# Mutations in a minibinder against UPF0102 protein GX556_02505

The target is UPF0102 protein GX556_02505, from Fibrobacterota.

Target sequence: MNSVGSSENKRQKGNRGEQTAVEHLLSGGYSIICRQYRSKTGEIDIVARDSDGTLVFIEVKSSAGNFCGSPLYRVTPQKQRKLARMALQYITEHKISGTPCRFDVIAVVGNKIDHLKNAFLV

Starting binder sequence: QRLEDLSPDERFARHMRAFRLYLERNPGSERVRRAAELGAAQWNRDPAEYLRYFQFLAQVLEFLLQE

All structures and binding changes here are computed predictions, not measurements.

## The binder's third helix

Binder Phe56 nestles among the target's Phe57, Ala87, Ile91, Cys101, Arg102, Phe103 and Leu121. What happens to binding with Phe56Val?

Predicted binding decreases, so the starting design remains the running best. No reliable bound structure emerges, but valine is probably too short to fill this largely hydrophobic pocket.

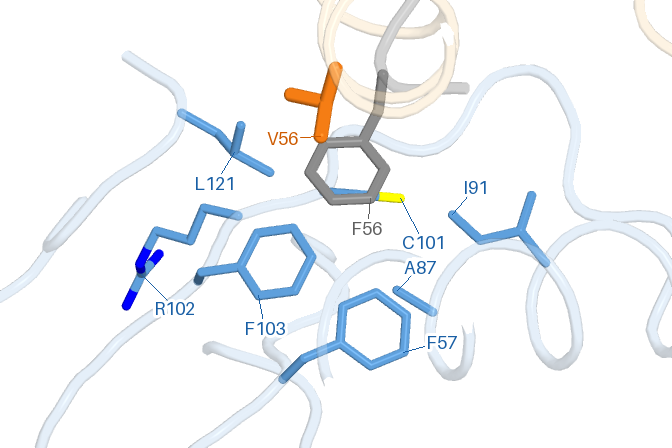
Phe56Val, with the old side chain gray, the new one orange and target residues, including Phe57, Ile91 and Phe103, blue. Throughout, dashed lines are the polar contacts of just the one model drawn; the text counts only contacts that most of the models share.

Binder Leu64 rests against target Arg81, Ala84 and Arg85, with a backbone hydrogen bond to Arg81. True or false: the Leu64Phe design and the running best bind about equally?

False; the variant is predicted to bind worse and is dropped. Its placement on the target is uncertain, though a rigid ring may fit this helix surface less easily than leucine.

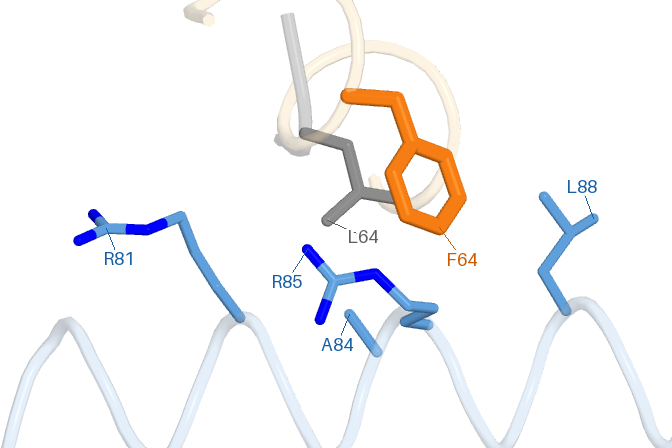
Leu64Phe beside target Arg81, Ala84, Arg85 and Leu88.

Binder Tyr53 lies against Ile96 and Ser97 in a target loop. A colleague thinks Tyr53Arg weakens binding. Is that so?

No, it is predicted to bind far more strongly and becomes the running best. Arginine contacts target Gly98 and hydrogen-bonds to its backbone, while binder Gln59 and Val60 now reach target Leu121. Replacing the ring with a flexible polar chain may let the whole helix settle better.

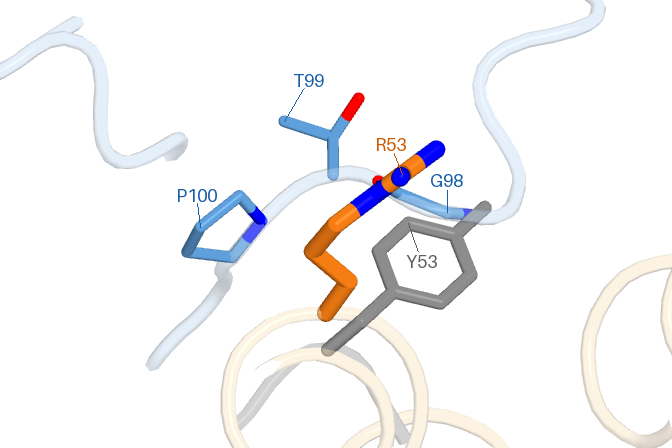
Tyr53Arg near target Gly98, Thr99 and Pro100, with the old binder laid onto the new pose.

Binder Phe56 still occupies the pocket around target Phe57, Ile91 and Phe103. What is the likely effect of Phe56Tyr?

A large loss in binding is predicted, so phenylalanine stays. Tyrosine touches only target Pro100 and Cys101, and binder Arg53 loses its hydrogen bond to target Gly98. The pocket probably cannot accommodate the added hydroxyl, which needs both room and a polar partner.

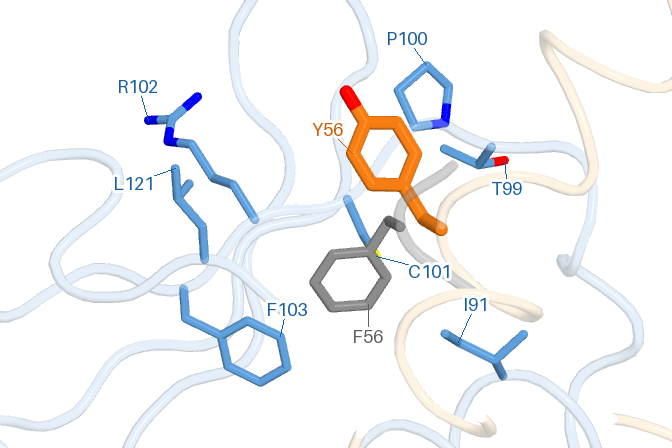
Phe56Tyr with target residues including Ile91, Pro100, Cys101 and Phe103.

## Around the target's Ile91 and the following loop

Binder Phe54 touches target Ser97 and Gly98. Suppose Phe54Trp is introduced: what happens to binding?

Modelled binding stays put, and the mutation is not kept. Tryptophan meets the same residues, suggesting that its larger ring finds little more to cover.

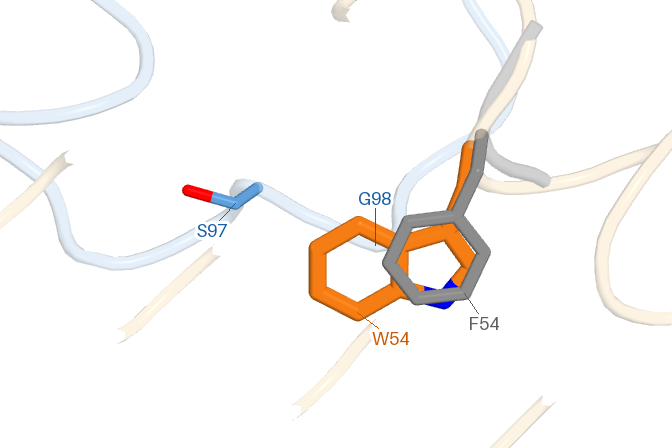
Phe54Trp beside target Ser97 and Gly98.

Arg31, on the binder's second helix, contacts target Thr92 and Lys95, close to the lysine's positive charge. Is it true or false that Arg31Phe leaves binding about the same?

False; this design is predicted to bind better and becomes the running best. The ring keeps those contacts and adds target Ile91, Ile96 and Ser97. Relief of charge repulsion and broader nonpolar packing may both contribute.

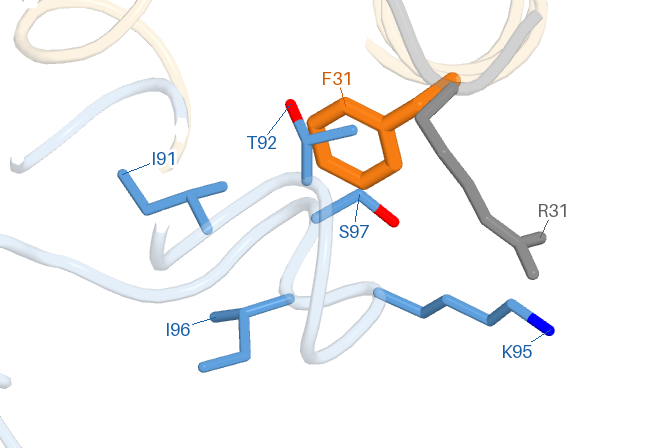
Arg31Phe with target Ile91, Thr92, Lys95, Ile96 and Ser97.

Binder Leu57, on the third helix, only grazes target Leu88. Does Leu57Ile bind more poorly than the running best, as a colleague suspects?

No, predicted binding is comparable, and leucine stays. Isoleucine reaches target Ile91, but binder Phe56 loses its contact with that residue, so the changes may cancel.

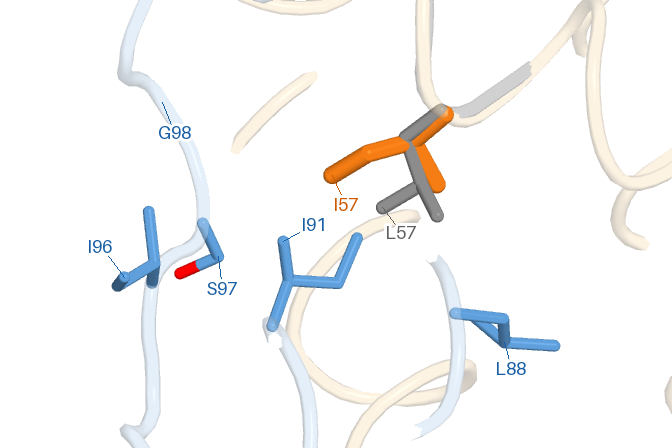
Leu57Ile near target Leu88, Ile91, Ile96, Ser97 and Gly98.

## The target's C-terminal end and the loop around Gly98

Phe63, late in the binder's third helix, touches target Gln80, Arg81, Ala84 and Leu121, with a backbone hydrogen bond to Arg81. What is Phe63Leu likely to do?

A gain in binding is predicted, making this the running best. Leucine lets go of Arg81 but keeps the other contacts. Elsewhere, binder Leu3 meets target Val122, binder Arg11 hydrogen-bonds to that valine's backbone, and binder Val60 reaches target Phe103. The smaller side chain plausibly allows a closer fit.

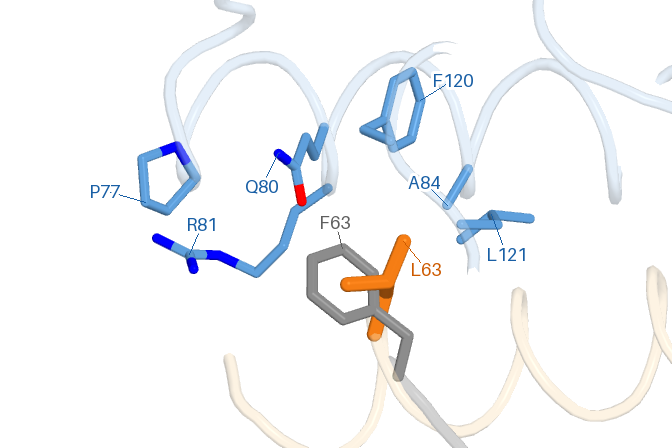
Phe63Leu with target residues including Gln80, Arg81, Ala84 and Leu121.

Binder Arg53 now lies against target Gly98 and Pro100. How does binding respond to Arg53Lys?

Computed binding holds steady, and arginine is retained. Lysine makes the same contacts, as might be expected of another long, flexible, positive side chain.

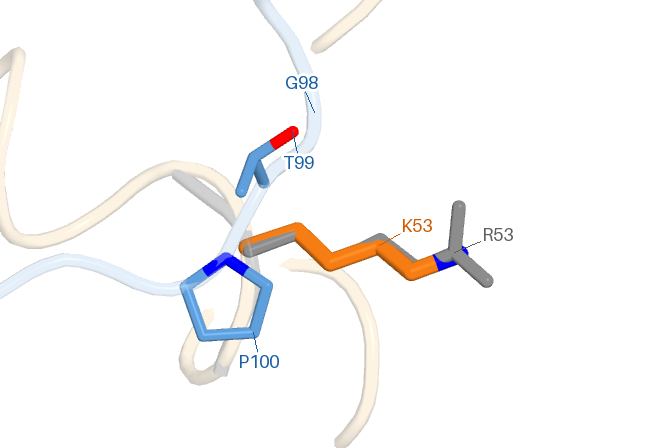
Arg53Lys beside target Gly98, Thr99 and Pro100.

Leu3, in a loop near the binder's N-terminus, touches target Val122. True or false: Leu3Val binds about as well as the running best?

True, the two are predicted to bind about equally, and leucine stays. Valine still reaches Val122, so this peripheral contact seems to tolerate a shorter hydrophobic group.

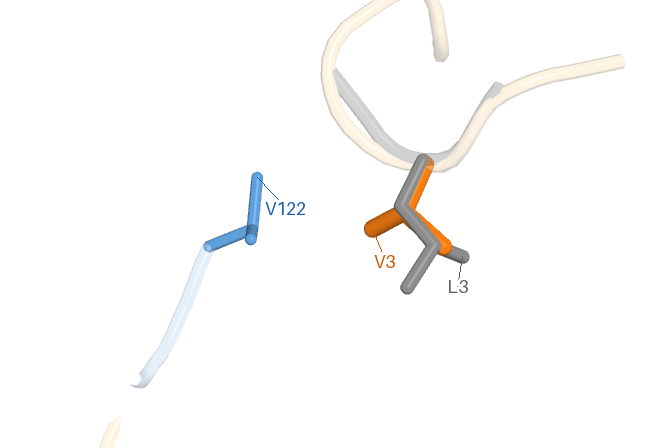
Leu3Val beside target Val122.

Arg53Trp replaces the binder arginine resting on target Gly98 and Pro100. A colleague expects poorer binding than with the running best. Do you agree?

The prediction sides with the colleague, and the mutation is dropped. Tryptophan lies along target Ser97, Gly98 and Thr99. Binder Phe31 loses target Ser97, binder Arg52 loses target Pro100, and contacts with target Val122 rearrange. Like tyrosine here, a bulky ring may disturb how the binder sits against the loop.

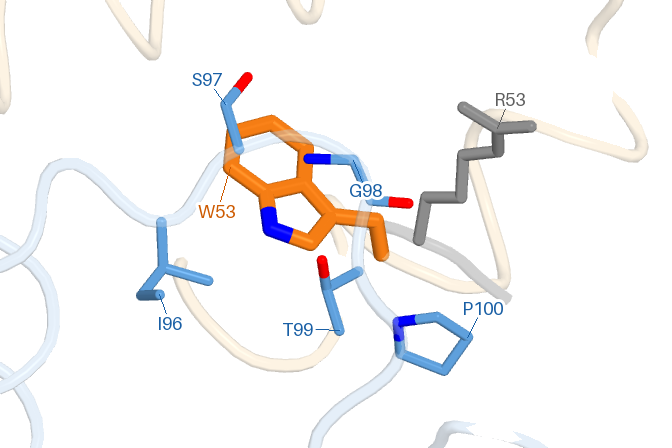
Arg53Trp along target Ile96 through Pro100.

Ala35, on the binder's second helix, just brushes target Ser97. What effect is likely from Ala35Gln?

No real change in binding is predicted, so alanine stays. Glutamine contacts and hydrogen-bonds to Ser97, but binder Phe31 loses target Ile96 and Ser97. The new bond may merely offset the lost packing.

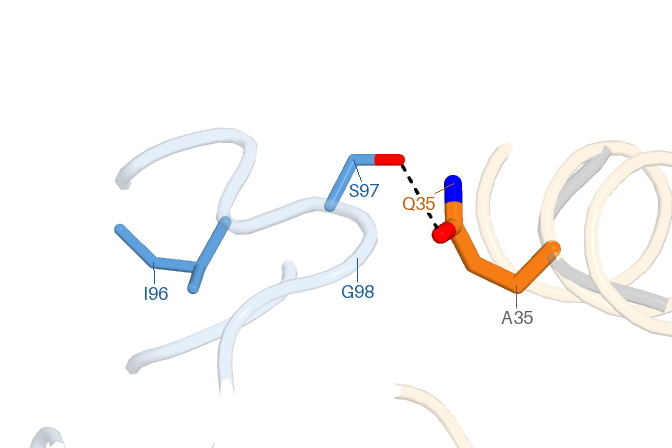
Ala35Gln near target Ile96, Ser97 and Gly98.

## The pocket at the target's Phe103 and nearby Pro100

Binder Phe56 contacts the pocket lining, including target Phe57, Ala87, Ile91 and Phe103. What happens to binding with Phe56Asn?

Predicted binding falls sharply, and the design is set aside. Asparagine hydrogen-bonds to the backbone of target Cys101 but touches only that residue and Leu121. A hydrogen bond apparently cannot replace the buried surface of a ring.

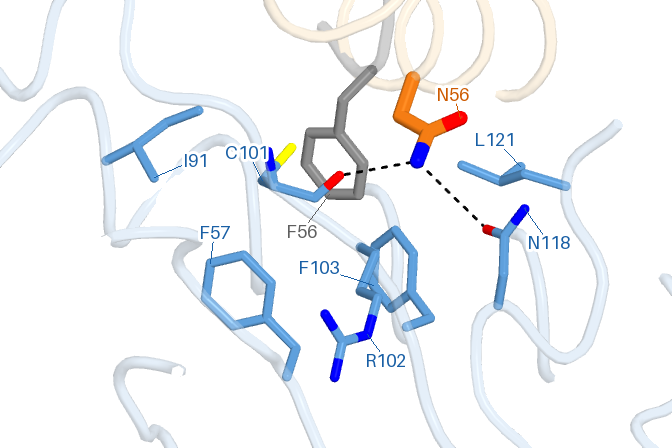
Phe56Asn with target residues including Phe57, Cys101, Phe103 and Leu121.

Phe56Ile swaps the same binder ring, between target Phe57, Ile91 and Phe103, for a branched hydrocarbon. True or false: this design and the running best bind about equally?

False; the variant is predicted to bind worse, and phenylalanine stays. Isoleucine touches target Cys101, Phe103, Leu121 and Val122 but misses Phe57, Ala87, Ile91 and Arg102. As with valine, hydrophobicity seems insufficient without the ring's reach and shape.

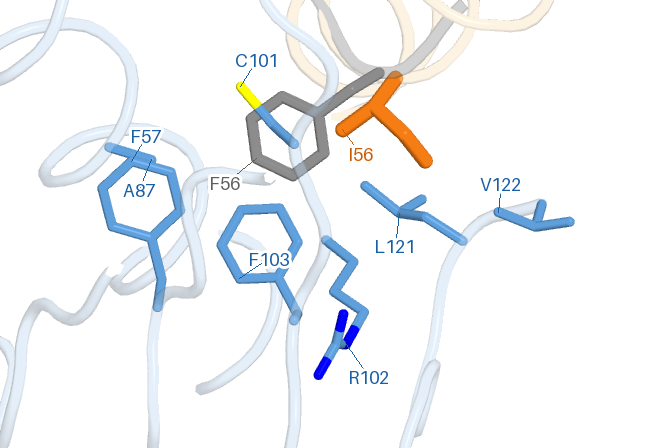
Phe56Ile with target residues including Cys101, Phe103, Leu121 and Val122.

Binder Arg52, on the third helix, leans on target Pro100. Is a colleague justified in thinking that Arg52Lys weakens binding?

No, modelled binding is comparable, and the running best stands. Lysine only skims Pro100, suggesting that close contact from this position matters little.

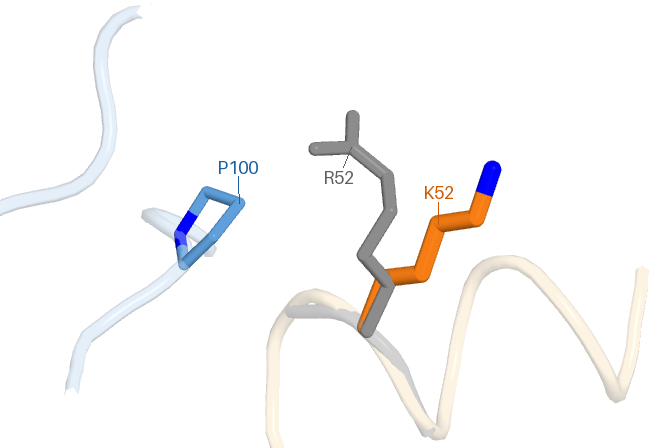
Arg52Lys beside target Pro100.

Binder Arg53 still rests on target Gly98 and Pro100. What is the likely effect of Arg53Asn?

Binding is expected to stay much the same, and arginine is kept. Asparagine touches target Gly98 and Thr99, and its backbone hydrogen-bonds to the backbone of Thr99. Neither length nor positive charge appears essential here.

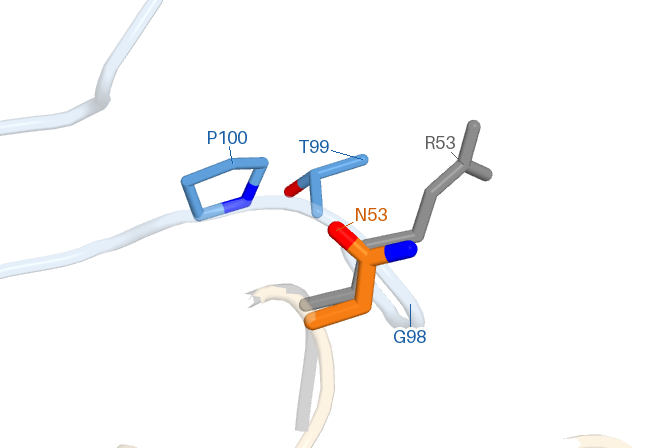
Arg53Asn beside target Gly98, Thr99 and Pro100.

## The whole interface

The best design carries Arg31Phe, Tyr53Arg and Phe63Leu, and is predicted to bind far better than the start, with a confidently modelled interface.

Final binder sequence: QRLEDLSPDERFARHMRAFRLYLERNPGSEFVRRAAELGAAQWNRDPAEYLRRFQFLAQVLELLLQE

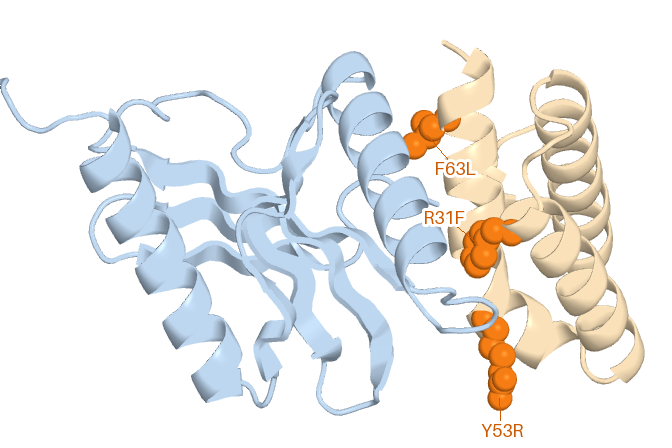
The final complex, with the target pale blue, the binder pale orange and side chains that differ from the start as orange spheres.

The predictions favor a binder anchored by phenylalanine at position 56, in the pocket around target Phe57, Ile91 and Phe103. Smaller aliphatic residues fare worse there, and tyrosine and asparagine far worse. Binder position 31 does better with phenylalanine than with a positive arginine beside target Lys95. Binder position 53 suits a polar, nonaromatic residue against the target's Gly98 loop, with arginine, lysine and asparagine about equal. At binder positions 63 and 64, facing the target helix around Ala84, leucine is favored over phenylalanine.

The mutations tried at binder positions 3, 35, 52, 54 and 57 make little predicted difference. What the predictions discourage is a pocket left underfilled or given a polar group, a like charge beside target Lys95, and aromatic bulk at binder positions 53, 63 and 64.